The target is an HTH araC/xylS-type domain-containing protein from Oleiphilus sp. HI0043.

Target sequence, possibly one domain of the protein: MPLEWKAITCVSADPVTAEMAAQQCKNELNRLMESRTLSDKVNELILSSVQFELSLEQTAKTLYMSKSTLIRKLKQEGKTFKLLMEDAKKKNAQYLLKKTDQKIDVIALQLGYEDVSNFGRSFKRWFGCAPSQYREG

Starting nanobody, numbered sequentially along the chain: QVQLVESGGGLVQAGGSLRLSCAASGSISGIRSVGWYRQAPGKERELVAAIIFIFNATYYADSVKGRFTISRDNAKNTVYLQMNSLKPEDTAVYYCAANDPYRFQVYWGQGTQVTVSS

Predicted complex (target, then binder):
């Protein structure tokens, strides 16, 4: 799902080749992003942000539009910034809980929550159980 | 694995300038963004500035807008934080963080102390 690597997968045999391949993947991603929907561009910006620290206002500025224009255009695609942010966090939480042994408080911080209680409430809303219960099942 | 090394911290008088560097090495091809964070004693770590590579986008906390500039030197795999017009409230340990979203990894440096005297 979000781990699909077709457009940005870089295979390398040595450091010099790896640097060239990485730059080619970046250039190819930029070309692919030019053809993407607004929702896809917003989702990529969200995923690329550090600890999901990205506001609606910052997103609009980066995409050269007003906040109200961004809201309207996302709505035309059946999306909101809030839903896109939550979906990205939900997918990352699932991965980190199932595929790593990171402590739940570390996961909460990585997803931009102030504390584990706030993360736990969001997670329970999304999946109907606590993060620790999800990891065990 | 990715190593981040911060440098450029120190003691400076109010109104002065410092340039912090975050040099990245290792498996860095998947890094999509770098952020500078700071943490003052007894306070939570806060994002100060970030650069997202593929959008060539920069972001700043309101408290530092117009005074701080984040930039990247692709040839040196280094991200800089130019800090001008420094104030005592900018005193903190500054950390860089690099995000590889497709490996679900955020890497942190060890931090560099910035102290601004009045």
């Amino acid at each position: 799902m979000p781990l699909e690597w077709k457009a940005i997968t870089c295979v390398s045999a040595d450091p010099v080749t790896a640097e060239m391949a990485a730059q080619q993947c970046k250039n190819e991603l930029n070309r692919l992003m030019e053809s993407r929907t607004l929702s896809d561009k917003v989702n990529e910006l969200i995923l690329s942000s550090v600890q999901f620290e990205l506001s609606l206002e910052q997103t609009a500025k980066t995409l050269y539009m007003s906040k109200s224009t961004l809201i309207r255009k996302l709505k035309q695609e059946g999306k909101t910034f809030k839903l896109l942010m939550e979906d990205a966090k939900k997918k990352n939480a699932q991965y980190l809980l199932k595929k790593t042994d990171q402590k739940i408080d570390v996961i909460a911080l990585q997803l931009g929550y102030e504390d584990v209680s706030n993360f736990g409430r969001s997670f329970k809303r999304w999946f109907g159980c606590a993060p620790s219960q999800y990891r065990e099942g | 694995q990715v190593q981040l090394v911060e440098s450029g911290g120190g003691l400076v008088q109010a109104g002065g300038s410092l340039r912090l560097s975050c040099a990245a090495s290792g498996s860095i091809s998947g890094i999509r963004s770098v952020g500078w964070y700071r943490q003052a004693p007894g306070k939570e770590r806060e994002l100060v500035a970030a650069i997202i590579f593929i959008f060539n986008a920069t972001y700043y906390a309101d408290s530092v807008k117009g005074r701080f500039t984040i930039s990247r030197d692709n040839a040196k795999n280094t991200v800089y934080l130019q800090m001008n017009s420094l104030k005592p409230e900018d005193t903190a340990v500054y950390y860089c963080a690099a995000n590889d979203p497709y490996r679900f990894q955020v890497y942190w440096g060890q931090g560099t102390q910035v102290t601004v005297s009045s």

All structures and outcomes here are computer predictions of binding, not measurements.

Problem: What happens with isoleucine in place of the binder's Phe53 and serine in place of Tyr59, both in CDR2? Phe53 grazes target Lys26, while Tyr59 rests against target Leu54 and Gln58 and hydrogen-bonds to Thr62.

Solution: The modelled interface deteriorates, so the starting design remains the template, the base for further replacements. The pose shifts, Ile53 meets target Trp5, and Ser59 only brushes target Gln58. Losing the tyrosine's reach may be the cost, though the replacements are not tested separately.

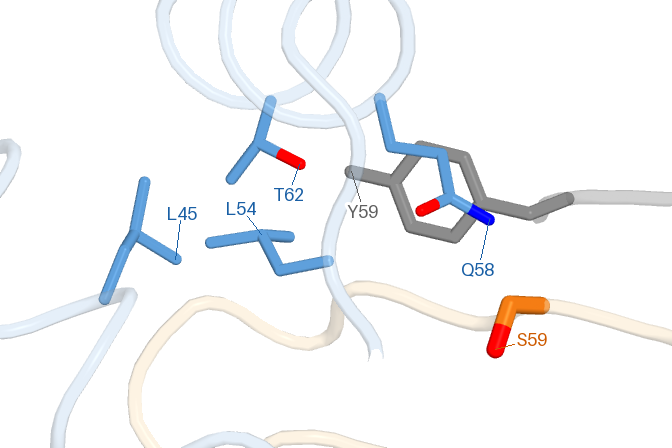
Serine in place of Tyr59, with the old side chain gray, the new one orange, and target Leu45, Leu54, Gln58 and Thr62 blue. Each close-up shows one of several predicted models, with close polar atoms joined by dashes; the text counts only contacts that most of the models share.

Problem: How does tyrosine in place of Phe104 fare? This CDR3 phenylalanine lies against target Asn92 and Tyr95, and its backbone hydrogen-bonds to target Gln110.

Solution: The variant comes out ahead in the prediction and becomes the template. Tyr104 keeps the packing, although the backbone bond disappears. A hydroxyl may suit this partly polar patch, but no new contact explains the gain.

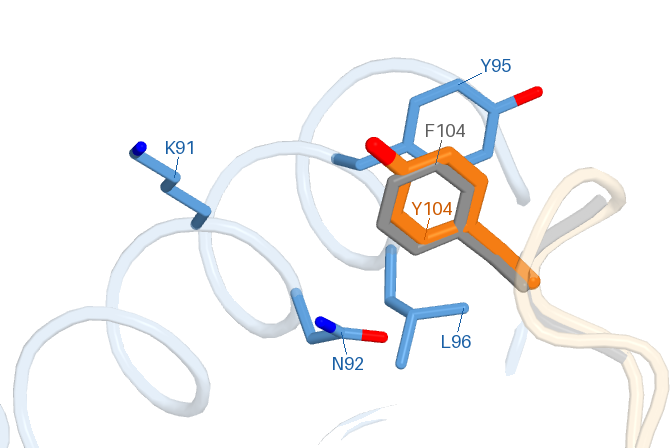
Tyrosine in place of Phe104 near target Asn92 and Tyr95, with the old binder laid onto the new pose.

Problem: What about valine in place of Asn99? This CDR3 asparagine hydrogen-bonds to the target backbone at Leu47, Ser48 and Ser49.

Solution: The prediction puts it behind the template. Val99 packs against target Val50, but binder Arg32 loses target Ser48, and binder Ile52 loses target Ser49. Valine's side chain cannot form hydrogen bonds, and the new packing apparently does not compensate.

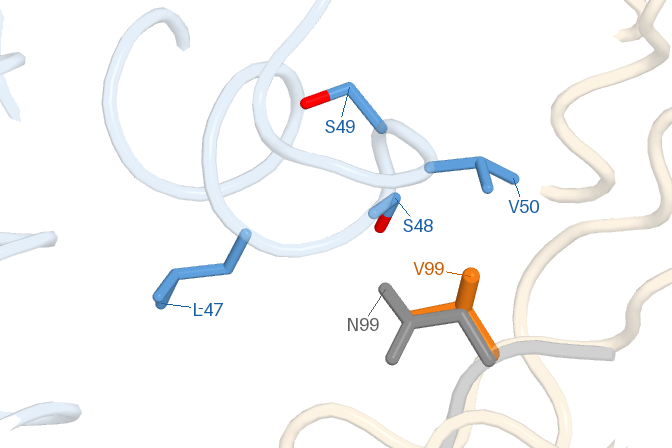
Valine in place of Asn99, beside target Leu47 through Val50.

Problem: What follows from lysine in place of Ile54 and leucine in place of Asn56, both in CDR2? Ile54 lightly touches target Leu29, Leu32 and Met33, and Asn56 skims target Cys10 and Cys25.

Solution: The modelled interface deteriorates sharply, and the template stays. No reliable pose emerges. A charge near those nonpolar residues could be costly, but either replacement may be responsible.

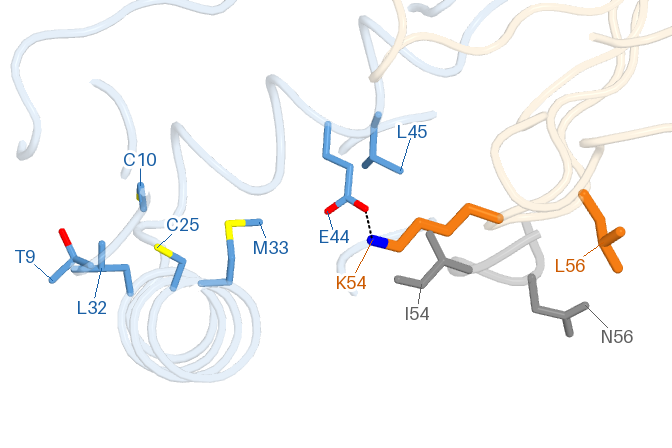
Lysine in place of Ile54 and leucine in place of Asn56, with target Cys10, Cys25, Leu32 and Met33.

Problem: How do lysines in place of Arg32 in CDR1 and Ala57 in CDR2 perform? Arg32 leans on target Ser48, and Ala57 on target Thr62.

Solution: This variant comes out far behind in the prediction and is dropped. Its placement is too uncertain to read contacts from. Position 32 keeps its charge, so the long, charged side chain at 57 seems the likelier problem.

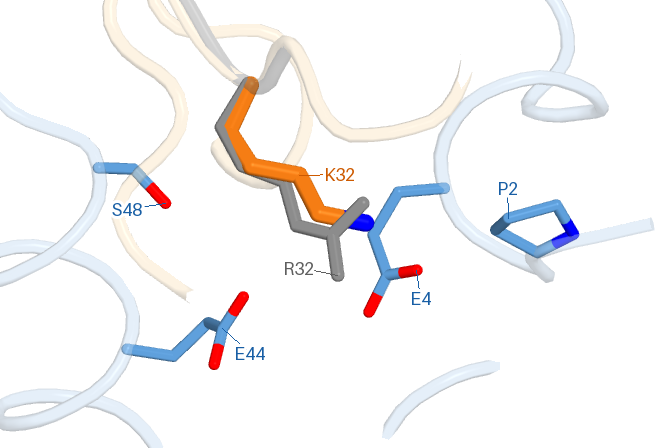
Lysine in place of Arg32 near target Glu44 and Ser48, with the variant laid onto the earlier pose.

Problem: What comes of tyrosine in place of Phe55 and proline in place of Ala57? In CDR2, Phe55 contacts target Leu29, Met33, Glu44, Leu45, Thr62 and Leu63, while Ala57 meets target Thr62.

Solution: The modelled interface improves, and both replacements enter the template. In a shifted pose, Tyr55 sits against target Leu45, Thr62 and Leu63, and Pro57 against Thr62. Binder Leu47 trades target Glu53 for Val50, which binder Ala50 also reaches, and binder Tyr59 moves from target Leu54 and Gln58 to Glu53. Proline may stiffen the loop while tyrosine preserves aromatic packing, but neither can be credited alone.

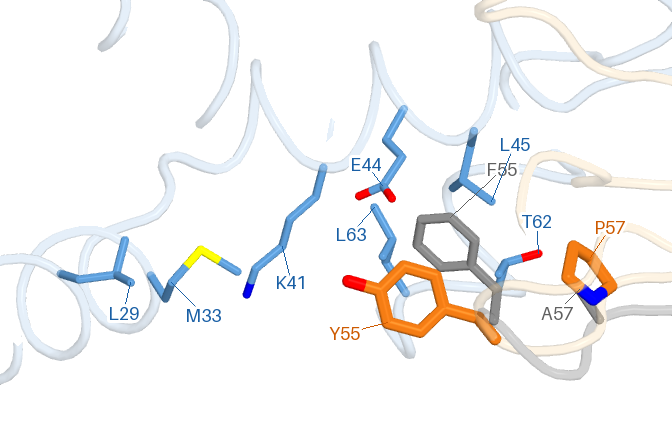
Tyrosine in place of Phe55 and proline in place of Ala57, with target Leu45, Thr62 and Leu63.

Problem: What do leucine in place of Ile52 and isoleucine in place of Thr58 do in CDR2? Ile52 sits on target Ser48 and Ser49, and Thr58 just reaches target Gln58.

Solution: The pair comes out behind in the prediction and is discarded. Leu52 keeps only target Ser48, and Ile58 has no stable partner. Hydrogen bonds appear elsewhere, but binder Tyr37, Leu47 and Ala50 lose packing at target Val50 or Gln51. Isoleucine's shape at 52 may help seat this target loop.

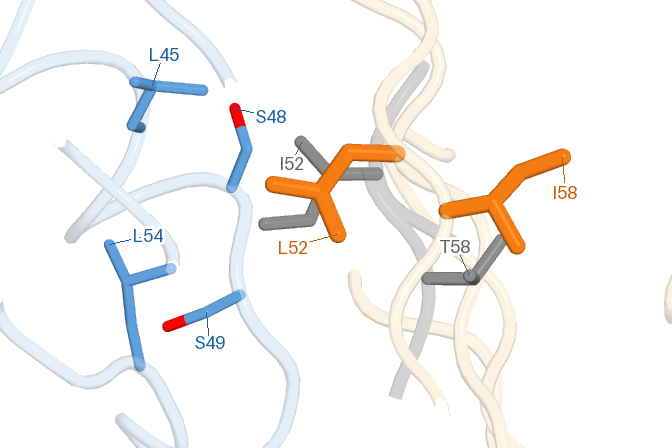
Leucine in place of Ile52 and isoleucine in place of Thr58, with target Ser48, Ser49 and Leu54.

Problem: What happens when lysine in place of Arg32 joins valine in place of Asn99? Arg32 rests on target Ser48, and Asn99 now only grazes target Val50.

Solution: The variant comes out ahead in the prediction and is the new template. Lys32 keeps target Ser48, Val99 packs against target Val50, and binder Leu47 regains target Glu53. Both replacements appeared in losing variants earlier. This time, however, Asn99 has no backbone hydrogen bonds to give up, so valine may add nonpolar contact at little cost. Lysine's share is unresolved.

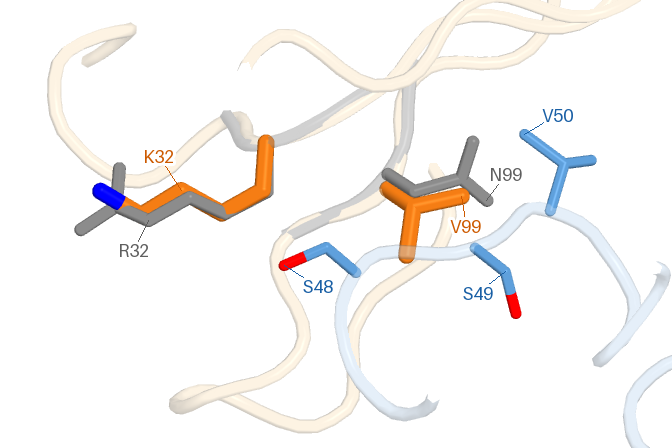
Valine in place of Asn99 and lysine in place of Arg32, with target Ser48, Ser49 and Val50.

Problem: How about lysine in place of Tyr55 and leucine in place of Pro101? Tyr55 lies against target Thr62 and Leu63, and Pro101, in CDR3, against target Leu47.

Solution: The modelled interface deteriorates badly, and neither is kept. The binder finds no dependable pose. Losing the aromatic ring, proline's rigidity or both could account for it.

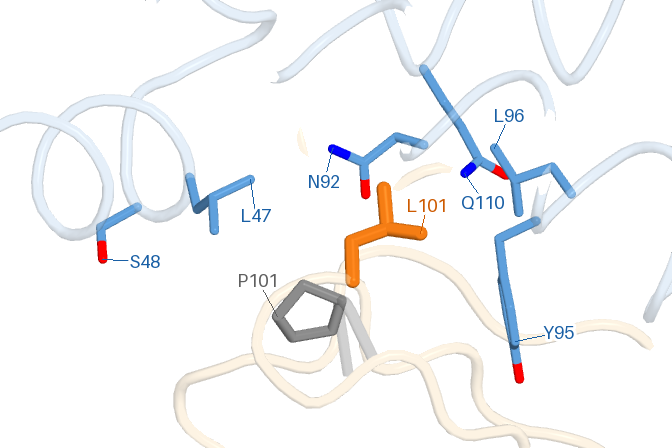
Leucine in place of Pro101, with target Leu47, Tyr95 and Leu96.

Problem: What is the effect of asparagine in place of Ser33 and serine in place of Ile52? Ser33, in CDR1, hydrogen-bonds to the backbone of target Ser48, and Ile52 covers target Ser48 and Ser49.

Solution: The prediction leaves this variant far behind the template, without a trustworthy pose. Both replacements affect the same target segment, where asparagine may be too large to keep the bond and serine too small to pack.

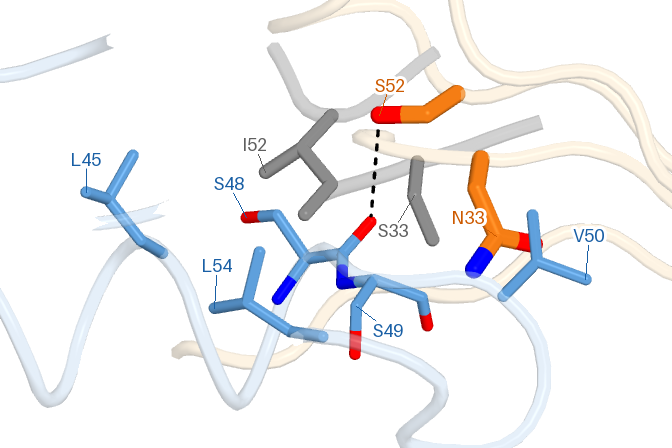
Asparagine in place of Ser33 and serine in place of Ile52, with target Ser48, Ser49 and Val50.

Problem: Where do valine in place of Ala50 and arginine in place of Tyr102 lead? Ala50, in CDR2, contacts target Val50, while Tyr102, in CDR3, brushes target Glu44 and Leu47.

Solution: The modelled interface deteriorates greatly, so the template stands. The new valine hardly reaches target Val50, and Arg102 finds no lasting contact. Binder Tyr37 and Tyr59 gain contacts, but binder Leu47 loses target Val50 and Gln51, and binder Ile52 loses target Ser48. Extra bulk at binder position 50 may unseat that segment, though arginine could contribute.

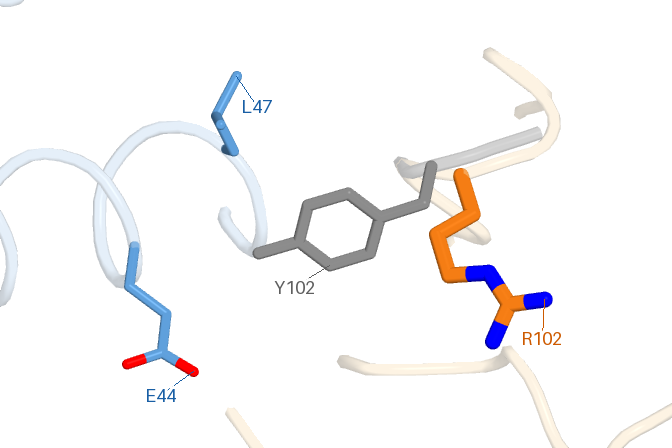
Arginine in place of Tyr102, with target Glu44 and Leu47.

Problem: What about asparagine in place of Tyr59 and phenylalanine in place of Tyr104? Tyr59 rests on target Glu53, and Tyr104 on target Asn92 and Tyr95.

Solution: This pair comes out behind in the prediction and is set aside. Asn59 only skims target Glu53 and Gln58, while Phe104 keeps the same partners. Reduced packing at 59 and reversal of the earlier gain at 104 may both matter.

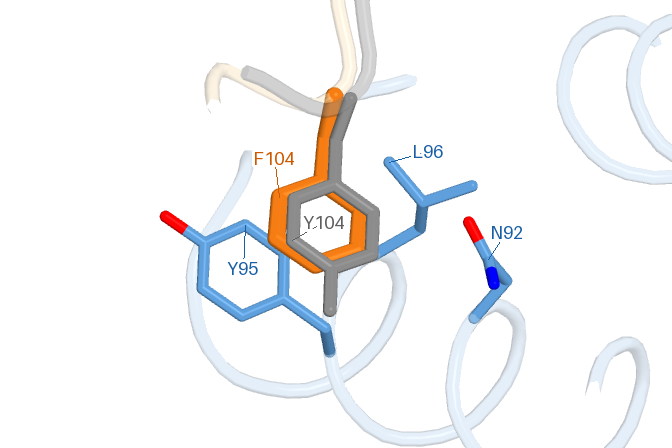
Phenylalanine in place of Tyr104, with target Asn92, Tyr95 and Leu96.

Problem: How does aspartate in place of Ser29 fare? This CDR1 serine has no consistent contact with the target.

Solution: The prediction is about level, and the template keeps serine. Asp29 also lacks a steady partner, so its charge probably faces solvent.

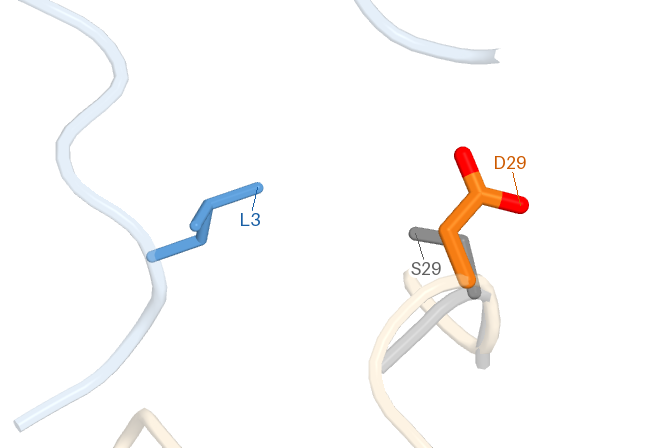
Aspartate in place of Ser29, with target Leu3.

Problem: What do asparagine in place of Pro101 and leucine in place of Tyr104 do in CDR3? Pro101 sits against target Leu47, and Tyr104 against target Asn92 and Tyr95.

Solution: The variant falls far behind in the prediction and is not kept. With no credible pose, its contacts cannot be read. A looser loop at 101, the loss of a flat ring beside target Tyr95, or both may be to blame.

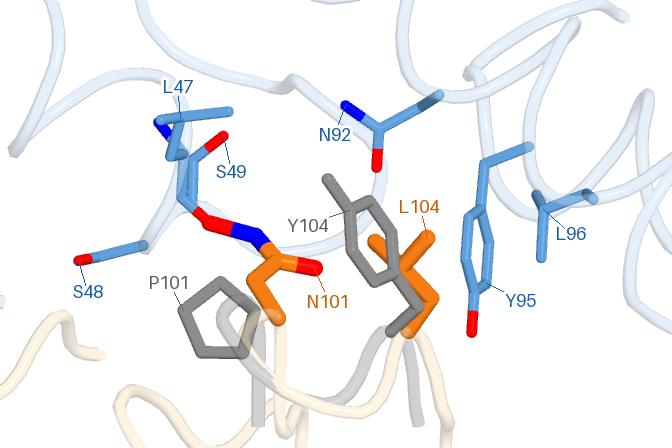
Leucine in place of Tyr104 and asparagine in place of Pro101, with target Leu47, Asn92 and Tyr95.

Problem: What results from methionine in place of Ala50 and tyrosine in place of Pro57? Ala50 touches target Val50, and Pro57 touches target Thr62.

Solution: The modelled interface deteriorates, and the template is unchanged. Met50 spreads over target Ser49, Val50 and Glu53, Tyr57 meets target Leu54 and Gln58, and binder Ile52 gains target Leu45. These added contacts do not explain the result, though losing proline's constraint and its hold on Thr62 might.

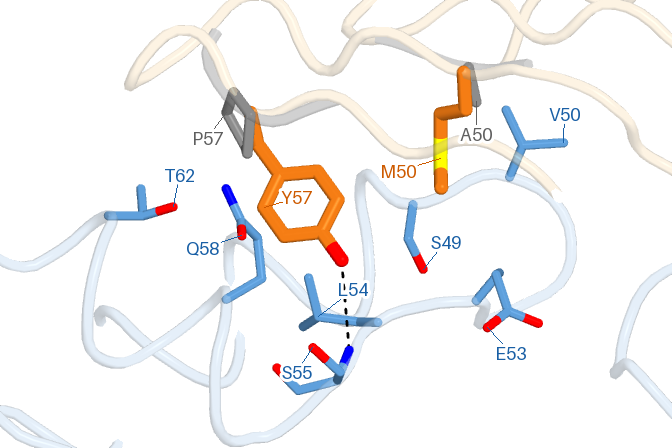
Tyrosine in place of Pro57 and methionine in place of Ala50, with target Val50, Glu53, Leu54, Gln58 and Thr62.

Problem: How do phenylalanine in place of Tyr55 and leucine in place of Tyr104 perform? Tyr55 contacts target Thr62 and Leu63, and Tyr104 contacts target Asn92 and Tyr95.

Solution: The template stays far ahead in the prediction, and the variant has no well-defined placement. Earlier templates accommodate Phe55, whereas both variants with Leu104 lose their pose, which suggests that the missing ring at 104 is the larger cost.

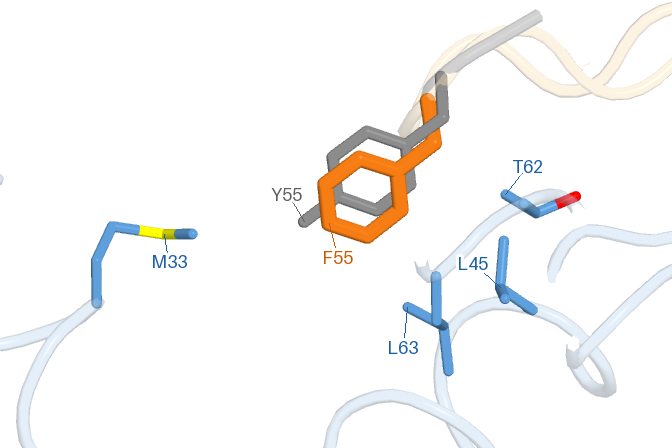
Phenylalanine in place of Tyr55, with target Met33, Leu45, Thr62 and Leu63.

Problem: What follows from serine in place of Ile54 and tryptophan in place of Tyr59? Ile54 now lies against target Glu44 and Leu45, and Tyr59 against target Glu53.

Solution: The modelled interface deteriorates steeply, and both are dropped. Ser54 hydrogen-bonds to target Glu44 but gives up the packing, while Trp59 keeps target Glu53. One polar bond may be a poor trade for isoleucine's nonpolar surface, although the larger ring at 59 could also hurt.

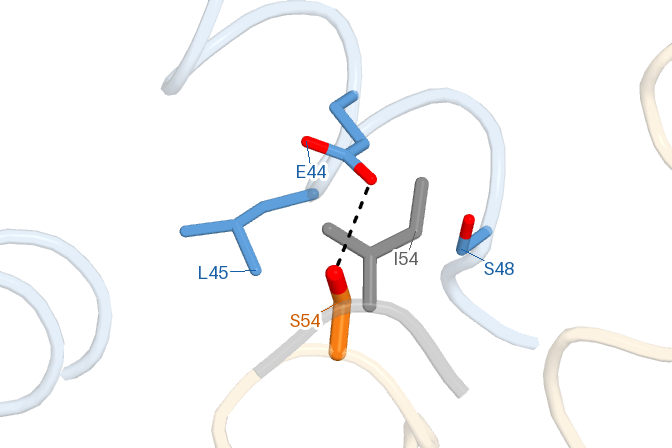
Serine in place of Ile54, with target Glu44, Leu45 and Ser48.

Problem: What about leucine in place of Gly35? This CDR1 glycine lightly touches target Val50.

Solution: It comes out far behind in the prediction, so glycine stays. No convincing pose is found. Glycine has no side chain, and leucine probably fills the space that target Val50 needs.

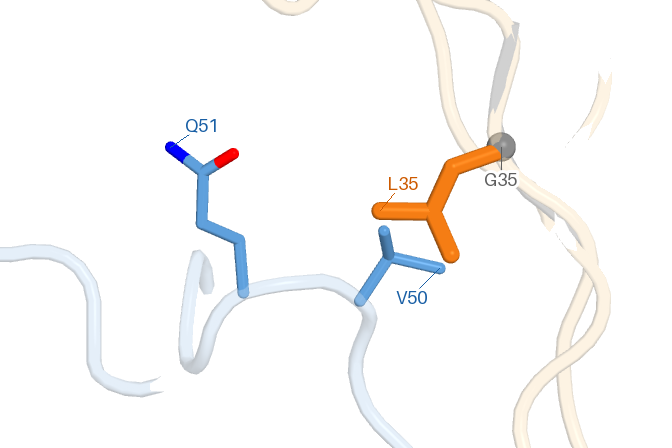
Leucine in place of Gly35 near target Val50 and Gln51, with the variant laid onto the earlier pose.

The best design is the template carrying Lys32, Tyr55, Pro57, Val99 and Tyr104. It comes out far ahead of the starting nanobody in the prediction, with a confidently modelled interface.

Final sequence: QVQLVESGGGLVQAGGSLRLSCAASGSISGIKSVGWYRQAPGKERELVAAIIFIYNPTYYADSVKGRFTISRDNAKNTVYLQMNSLKPEDTAVYYCAAVDPYRYQVYWGQGTQVTVSS

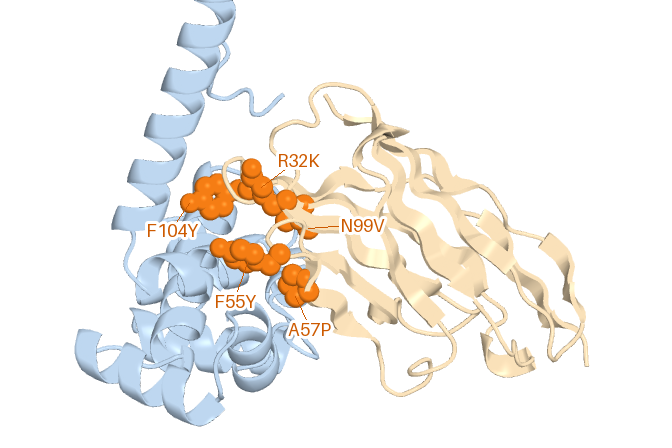
The final complex, with the target pale blue, the binder pale orange, and side chains that differ from the start as orange spheres.

The predictions favor a binder that fits closely around target Ser48 through Gln51. Target Val50 sits among binder Tyr37, Leu47, Ala50 and Val99, with Gly35 apparently leaving it room. Valine at 99 is favored only alongside Lys32, in a pose where asparagine has already lost its backbone bonds. Next to this, target Ser48 takes a backbone hydrogen bond from the binder's small Ser33 and packing from its branched Ile52.

Around that core, the predictions favor nonpolar Ile54 against target Glu44 and Leu45, aromatic Tyr55 and compact Pro57 at the target helix bearing Thr62, and Tyr59 against target Glu53. In CDR3, they favor rigid Pro101 on target Leu47 and tyrosine at 104 on target Asn92 and Tyr95, the only gain isolated to one replacement.

Avoid bulk at binder position 35. Paired replacements also argue, less directly, against larger side chains at 33 or 50, lysine at 54, 55 or 57, small polar residues at 52, 54 or 59, and giving up Pro101 or the ring at 104.